# Reshaping a minibinder for the ferric uptake regulation protein

A tyrosine sits near the end of a β-strand in the ferric uptake regulation protein, a bacterial regulator of iron acquisition. That strand and its neighbouring loops and helix form the site for an 84-residue minibinder.

The target: MERSTRQRTAICDAIAAAGRPLSALEVLEAARVDVEGLGIATVYRNLKLLLEDGAITLVQLANDGPRYEMAGHAHHHHFQCTCCQRVFDVHQCPGDLAKLAPPGFSVESHEITLYGHCEDCQAPVSKSKSAPKSSTGKASKPAPCGHKHSLPRPSSKTI

The starting binder: MKKEWEKIKVTAESASGSYQGSLSINNDKTKRTFSSSSPTEIFKKSFSDDDLNEIIRLAIEKLLKKLNKKGDPIRIRIELYLAN

In silico complex, binder last:
């Protein structure tokens, strides 16, 4: 029984530690720190199970693959860097969008996505986009996968 | 430096259909125009730089009126493209 439990724990911990939504490939890279030889097919299988269990949520992007983040406490929005494709959390909201519905309509959900350049990709040079922003090697002690949303996440302040 | 928007795209979806509109900054002027993806309709409105919430509100209102059915759950997607 231990193979799937270790793999699922490593994947969930990788997402929890990130402090931002991750692609499946980013999850794979982060979880391989704890589980050598982890394959992308195994990552997708565990992401599906974690979604079904409600431990993580899916972040849909307009013209890119999905990202995965811990199930959150508060509704929030997202920013995608169009240079490096990384996704970040946005906690400010432009207002109560549900009140914009005409009579007889109900808003089931809303998503707001900002597209621009992150701090690492704001080079003033016209062609310099090659800065790989992987300076995230902060694999500190995130909350475990069974850690529901009772405490705030440590990195939600920049955007 | 002030936040500048290059493009705003709003989509409203339900079981009965999906509509989207976009607003792009007019390069020759400071005025903003909003257009619907409907083949026959373009929304045009001039806004101040700080009226982003009102722009989004008007776009949503216009798109929801095109859906023609009430009672259906509606999903709203808003994409804001920042200028360099």
């Amino acid at each position: 029984m231990e193979r799937s439990t270790r793999q699922r724990t490593a994947i969930c911990d990788a997402i929890a530690a990130a402090g931002r939504p991750l692609s499946a490939l980013e999850v794979l890279e982060a979880a391989r720190v704890d589980v050598e030889g982890l394959g992308i097919a195994t990552v997708y299988r565990n992401l599906k199970l974690l979604l079904e269990d409600g431990a993580i949520t899916l972040v849909q992007l307009a013209n890119d693959g999905p990202r995965y983040e811990m199930a959150g406490h508060a509704h929030h929005h997202h920013f995608q860097c169009t240079c490096c494709q990384r996704v970040f959390d946005v906690h400010q909201c432009p207002g109560d969008l549900a009140k914009l519905a005409p009579p007889g309509f109900s808003v089931e959900s809303h998503e707001i996505t900002l597209y621009g350049h992150c701090e690492d990709c704001q080079a003033p040079v016209s062609k310099s986009k090659s800065a790989p922003k992987s300076s995230t090697g902060k694999a500190s002690k995130p909350a475990p996968c069974g850690h529901k949303h009772s405490l705030p996440r440590p990195s939600s302040k920049t955007i | 430096m002030k936040k500048e928007w290059e493009k705003i795209k709003v989509t409203a979806e339900s079981a009965s259909g999906s509509y989207q509109g976009s607003l792009s900054i007019n390069n020759d002027k400071t005025k903003r125009t909003f257009s619907s993806s409907s083949p026959t309709e373009i929304f045009k409105k001039s806004f101040s730089d700080d009226d982003l919430n009102e722009i989004i509100r008007l776009a949503i209102e216009k798109l929801l009126k095109k859906l023609n059915k009430k009672g259906d759950p509606i999903r709203i997607r808003i994409e804001l493209y920042l200028a360099n």

All structures and binding outcomes here are computed, and none has been measured. The binder pairs its third strand with the target's strand, while its second helix lies alongside. Each variant substitutes binder residues in the running best, initially the starting design.

## 1. Ile56→Arg/Arg75→Met

Ile56, in the second helix, grazes target Leu97, while Arg75, in the pairing strand, brushes target Glu108 and Ser109. Is this variant beneficial, detrimental or neutral?

Detrimental, the prediction says. No reliable bound arrangement emerges. A charge beside leucine may be unwelcome, as may losing one near glutamate.

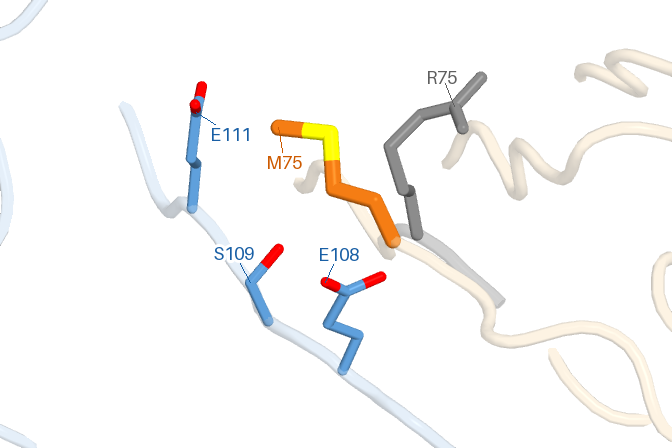
Arg75→Met near target Glu108, Ser109 and Glu111, with the old side chain gray, the new one orange and the target's residues blue. These views use one predicted model apiece and draw its polar contacts as dashes; some don't hold up in repeat predictions, and the text doesn't count them.

## 2. Arg57→Lys/Arg75→His

Helix residue Arg57 skims target Leu100, and Arg75 lies near target Glu108 and Ser109. Does this variant bind less well than the running best?

No, about as well in the model. Lys57 makes no lasting contact, while His75 hydrogen-bonds to target Ser109. Neither arginine seems essential here, and both stay.

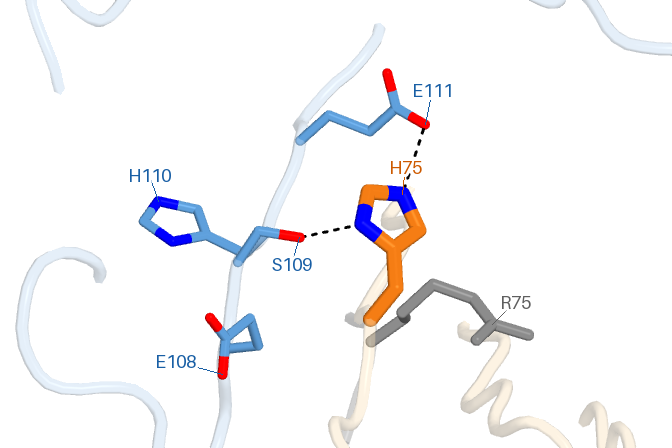
Arg75→His beside target Glu108, Ser109, His110 and Glu111.

## 3. Ile78→Tyr/Leu82→Ile

Both strand residues make backbone hydrogen bonds, with Ile78 also resting against target Ile112 and Leu82 against target Gly116. How does this pair rate?

Neutral, most likely, so it is not kept. Tyr78 preserves the old contacts, suggesting room for a ring, and Ile82 keeps its backbone bond but leaves the glycine.

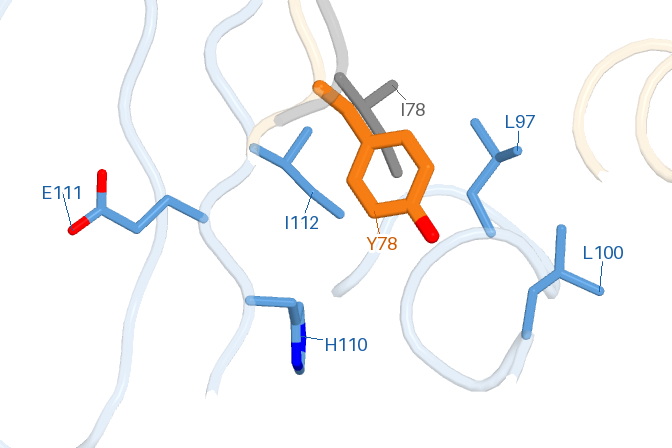
Ile78→Tyr among target Leu97, Leu100 and Ile112.

## 4. Lys70→Arg/Leu80→Asp/Tyr81→Lys/Leu82→Trp

Loop residue Lys70 meets target Phe105, while strand residues Leu80, Tyr81 and Leu82 touch target Leu114, Tyr115 and Gly116, respectively. How does binding shift, if at all?

Predicted binding drops sharply, leaving no dependable pose. Aspartate against a leucine is a plausible culprit, since burying charge is costly, but the substitutions cannot be judged separately.

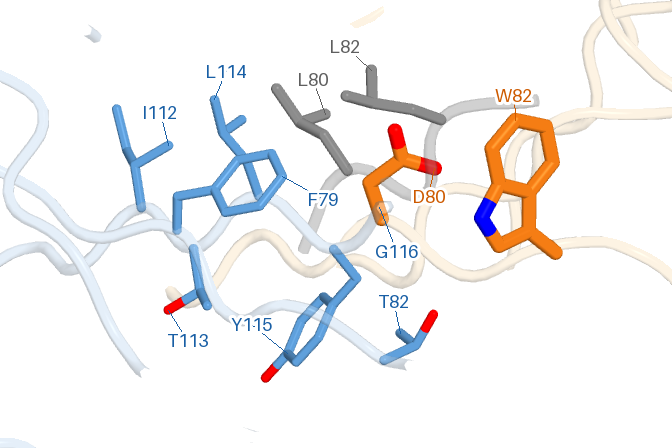
Leu80→Asp/Leu82→Trp, overlaid on the earlier pose, near target Leu114, Tyr115 and Gly116.

## 5. Leu64→Ala/Leu82→Phe

Leu64, in the second helix, leans on target Pro102, and Leu82 meets target Gly116. Which label fits: beneficial, detrimental or neutral?

Beneficial, by prediction, and this becomes the running best. Ala64 touches target Pro102 and Phe105, while Phe82 reaches target Leu114. The smaller residue may let the helix settle as the ring adds hydrophobic contact. Binder Ile74 also trades target Phe105 for Val107.

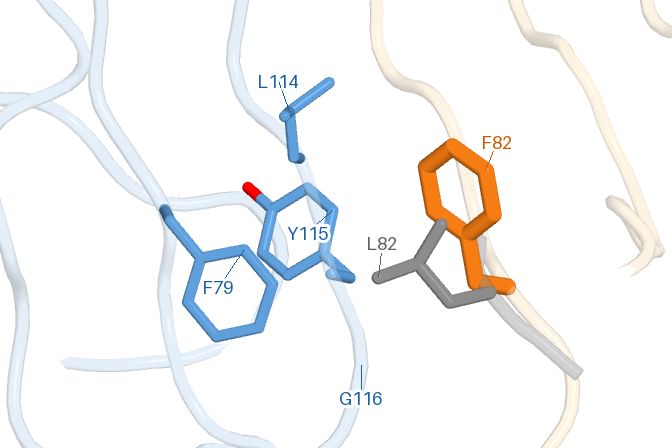
Leu82→Phe near target Phe79, Leu114, Tyr115 and Gly116.

## 6. Ile74→Ser/Tyr81→Gln

Toward opposite ends of the strand, Ile74 contacts target Val107 and Tyr81 contacts target Tyr115. Is binding weaker than with the running best?

Yes, it is predicted to be far weaker, and the model cannot place the binder with confidence. Both replacements are smaller and more polar, probably giving up hydrophobic cover at each end.

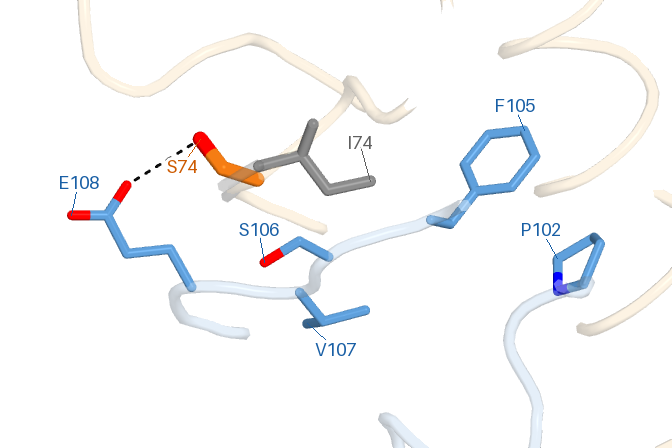
Ile74→Ser beside target Pro102, Phe105 and Val107.

## 7. Ile74→Tyr/Asn84→Glu

Ile74 sits against target Val107, and the terminal Asn84 hydrogen-bonds to target His117. How should these substitutions be rated?

Harmful, most likely. Tyr74 contacts target Phe105 instead and adds backbone pairing with target Ser109, while Glu84 still touches the histidine but loses the hydrogen bond. That loss or the tyrosine's bulk could be responsible.

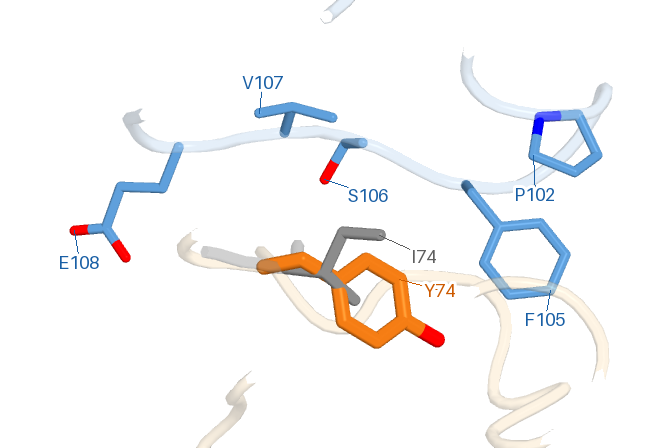
Ile74→Tyr near target Phe105, Val107 and Glu108.

## 8. Ile60→Val/Ile74→Thr

From the second helix, Ile60 contacts target Leu100 and Pro102, while Ile74 covers target Val107. Which way does binding move, if either?

Steeply downward in the prediction, with no trustworthy pose. Both replacements keep isoleucine's branching but are shorter, and threonine adds a hydroxyl, so this hydrophobic patch may be left underfilled.

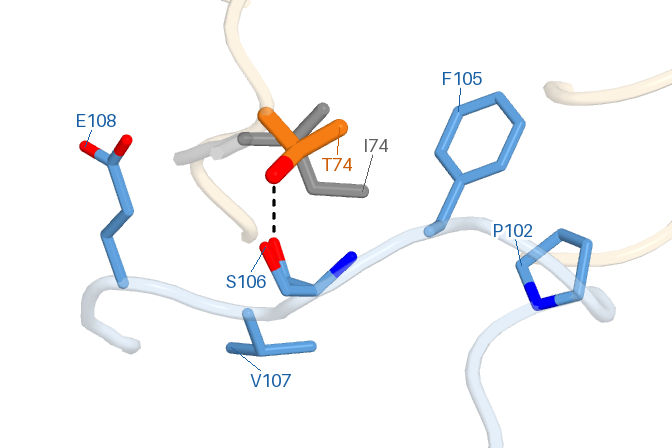
Ile74→Thr beside target Pro102, Phe105 and Val107.

## 9. Asn53→Met/Glu61→Asn

Along the second helix, Asn53 grazes target Pro94 and Gly95, and Glu61 rests against target Pro102. Beneficial, detrimental or neutral?

Neutral, as computed, so the running best stands. Met53 settles against target Pro94, while Asn61 only skims target Leu100 and Pro102. A small gain may offset a small loss.

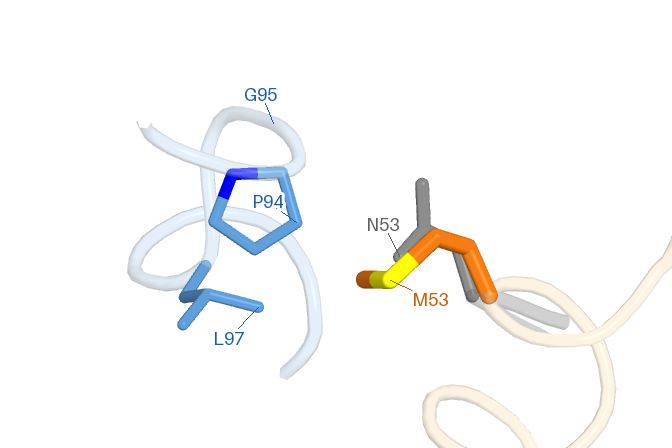
Asn53→Met near target Pro94, Gly95 and Leu97.

## 10. Lys65→Arg/Ile76→Leu

Helix residue Lys65 has no persistent partner, while strand residue Ile76 contacts target Val107 and His110. Does this variant bind less well?

No, it is predicted to bind better, and both substitutions carry forward. Leu76 keeps the same partners and Arg65 brushes target Phe105. The binder also repositions, bringing first-helix Pro39 onto target Phe79 and Phe88, and Ile42 onto target Phe79. This added hydrophobic contact probably helps, though which substitution causes it is unclear.

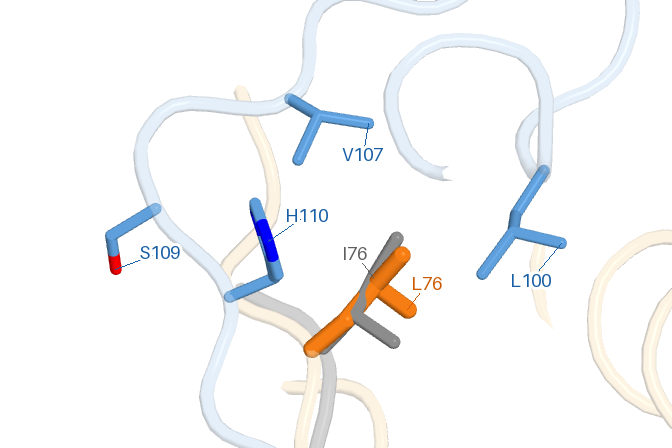
Ile76→Leu among target Leu100, Val107 and His110.

## 11. Ile56→Glu/Arg75→Lys

Ile56 now presses against target Leu100, and Arg75 forms a salt bridge with target Glu108. How does this change rate?

Very harmful, most likely. Glu56 hardly reaches the leucine, and Lys75 loses the bridge despite its charge. The binder shifts and sheds several first-helix contacts. As with arginine earlier, charge at 56 may suit this hydrophobic surface poorly.

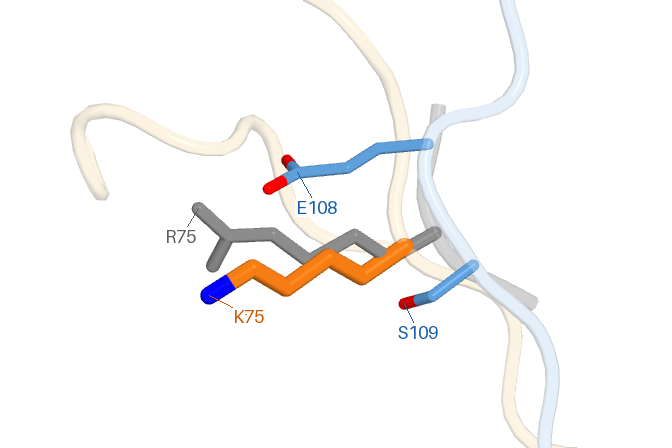
Arg75→Lys beside target Glu108 and Ser109.

## 12. Arg75→Tyr/Ile78→Ala

Arg75 pairs with the charge of target Glu108, and Ile78 lies against target Ile112. What happens to binding?

It is expected to fall a long way. Tyr75 touches the glutamate without a salt bridge, and Ala78 keeps its backbone bonds but loses the isoleucine. Binder Pro39 and Ile42 leave their aromatic partners. Since tyrosine was tolerated at 78, that position may need bulk.

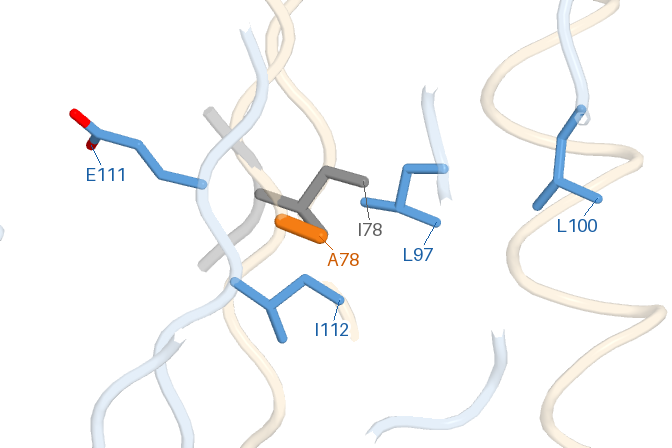
Ile78→Ala near target Leu97, Leu100 and Ile112.

## 13. Phe43→Tyr/Ile60→Thr/Glu61→Lys/Ile78→Thr

First-helix Phe43 nestles among target His77, Val90, Gln92, Pro94, Ile112 and Leu114. Ile60, Glu61 and Ile78 touch target Leu100, Pro102 and Ile112, respectively. Is the variant beneficial, detrimental or neutral?

Strongly detrimental in the model. The pose changes, Tyr43 has no stable contact, Thr60 and Lys61 only skim the target, and Thr78 retains just its backbone bonds. Adding hydroxyls to a largely hydrophobic interface is a likely cause.

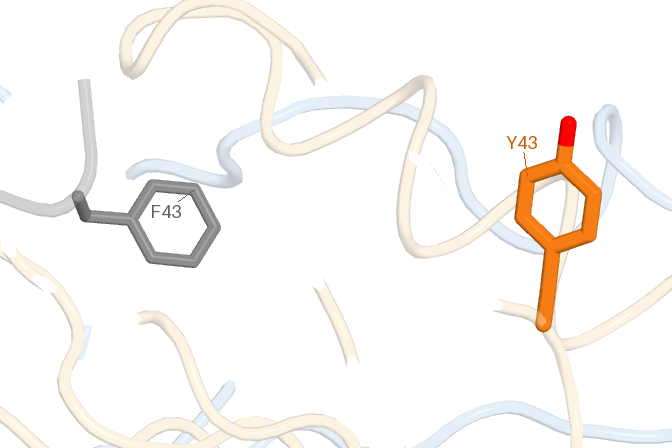
Phe43→Tyr, with the old binder overlaid on the new pose and no target residue near enough to draw.

## 14. Glu79→Arg/Leu80→Phe

In the strand, Glu79 lies against target Tyr115 and Leu80 against target Leu114. Does this pair bind less well than the running best?

Yes, much less well, the model predicts. Arg79 additionally reaches target Ala62, and Phe80 adds target Ile112. However, binder Phe43 loses target His77 and binder Phe47 loses target Ile112, so the new ring may be crowding its neighbours.

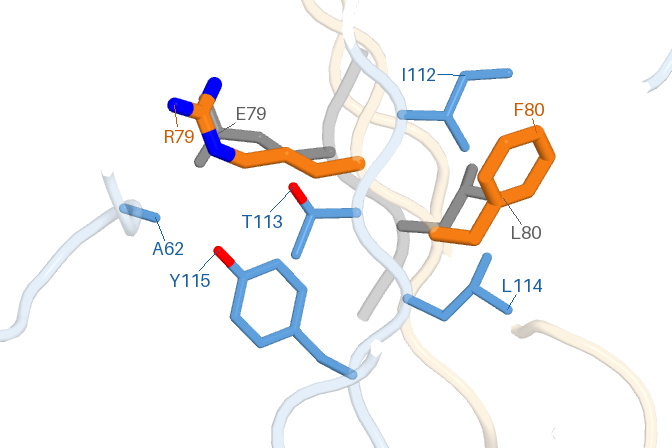
Glu79→Arg/Leu80→Phe near target Ala62, Ile112, Leu114 and Tyr115.

## 15. Leu76→Lys/Leu80→Asp

Leu76 contacts target Val107 and His110, and Leu80 contacts target Leu114. What rating does this variant earn?

Severely harmful, most likely, with no credible bound structure. Both substitutions put charge on the strand's hydrophobic face, where shedding water would be expensive.

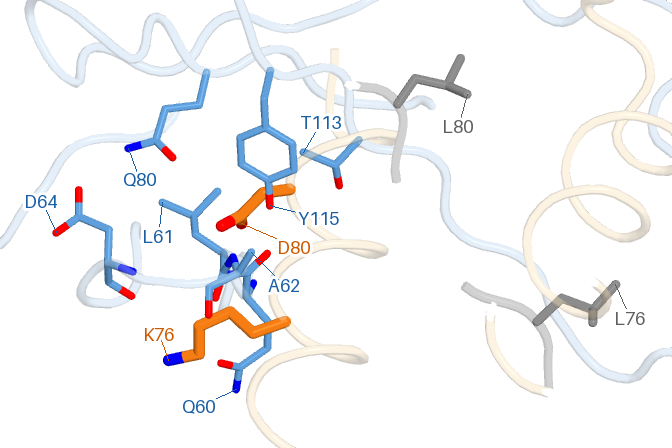
Leu76→Lys/Leu80→Asp, overlaid on the earlier pose, with target Ala62, Thr113 and Tyr115 among the residues drawn.

## 16. Ile60→Ser/Arg77→Tyr

Ile60 rests against target Leu100, while strand residue Arg77 only grazes target Glu111. Does binding shift?

It shifts downward in the prediction. Tyr77 lies against the glutamate, but Ser60 makes only glancing contacts, and binder Pro39 and Ile42 lose their aromatic partners. Like valine and threonine, serine may be too small for position 60.

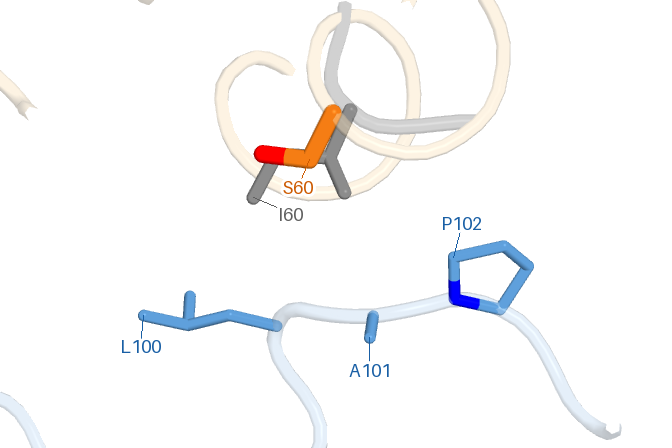
Ile60→Ser near target Leu100, Ala101 and Pro102.

## 17. Thr33→Ile/Phe34→Leu/Asn53→Met/Ile74→Leu

Loop residue Thr33 and helix residue Asn53 lack regular partners, Phe34 brushes target His117 and Gln122, and Ile74 contacts target Val107. Beneficial, detrimental or neutral?

Predicted to be beneficial, giving a new running best. Leu74 meets target Phe105 and adds backbone pairing with target Ser109. Ile33 grazes target Gln122, Met53 skims target Pro94, Leu97 and Leu100, and Leu34 has no lasting contact. Leucine may fit well at 74, but tyrosine had the same partners in a poorer variant, so contacts alone do not explain the gain.

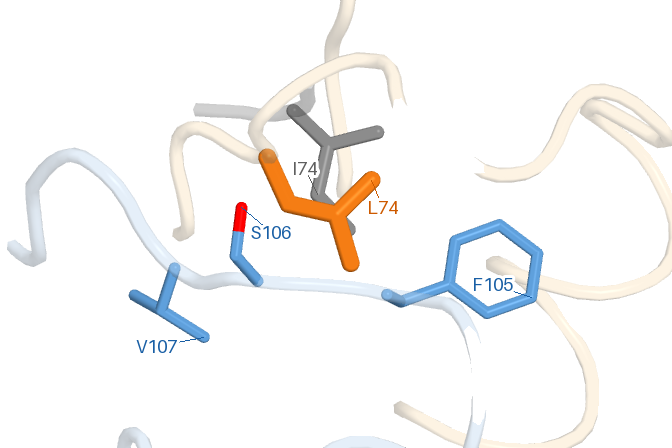
Ile74→Leu beside target Phe105, Ser106 and Val107.

## 18. Phe43→Ser/Leu74→His/Arg75→Ser/Arg77→Val

Phe43 occupies its pocket around target Val90 and Ile112, Leu74 meets target Phe105, Arg75 touches target Glu108, and Arg77 skims target Glu111. Is binding poorer than with the running best?

Yes, far poorer by prediction, and no convincing pose remains. Losing hydrophobic anchors at 43 and 74 is a plausible reason, although the arginines may matter too.

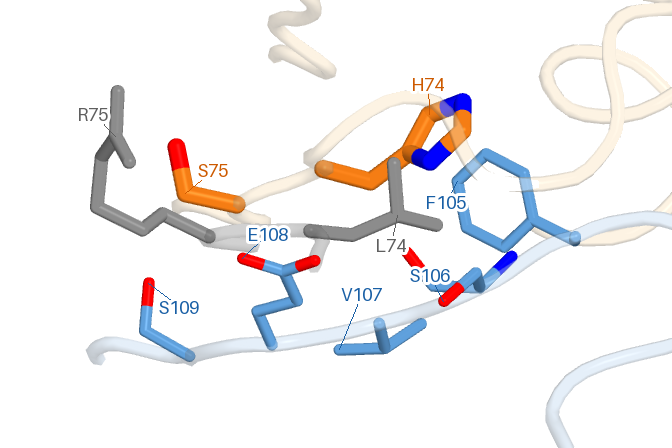
Leu74→His/Arg75→Ser near target Phe105, Val107 and Glu108.

## What this target wants

Variant 17 is the best overall, with a confidently modelled interface and far better predicted binding than the start. It carries Thr33→Ile/Phe34→Leu/Asn53→Met/Leu64→Ala/Lys65→Arg/Ile74→Leu/Ile76→Leu/Leu82→Phe.

Its sequence: MKKEWEKIKVTAESASGSYQGSLSINNDKTKRILSSSSPTEIFKKSFSDDDLMEIIRLAIEKLARKLNKKGDPLRLRIELYFAN

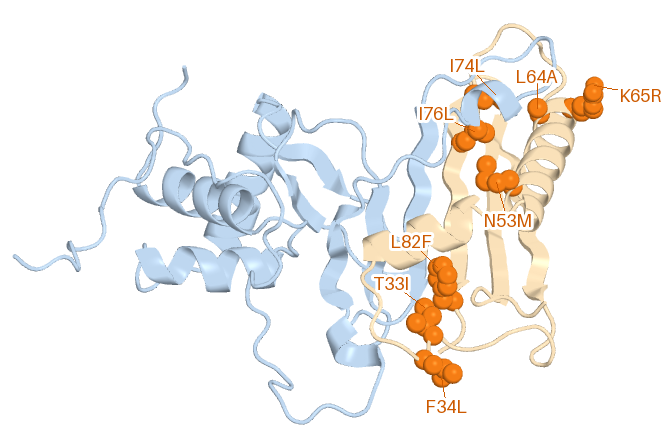
The final complex, with the target pale blue, the binder pale orange and side chains that differ from the start as orange spheres.

Because substitutions always came in groups, preferences at single positions are inferences. The predictions favor a binder strand paired along target Ser106 to Tyr115, with a hydrophobic face: leucine at 74, 76 and 80, isoleucine or another bulky residue at 78, and phenylalanine at 82. On the other face, they support keeping Arg75 near target Glu108 and Tyr81 against target Tyr115.

In the binder's helices, they favor Phe43 in its pocket, Pro39 and Ile42 against target Phe79, isoleucines at 56 and 60 near target Leu100, and a small residue at 64 beside target Pro102 and Phe105.

They argue against charge at binder positions 56, 76 and 80, small or polar replacements at 43, 60, 74 and 78, and extra bulk at 80 that could displace the first helix.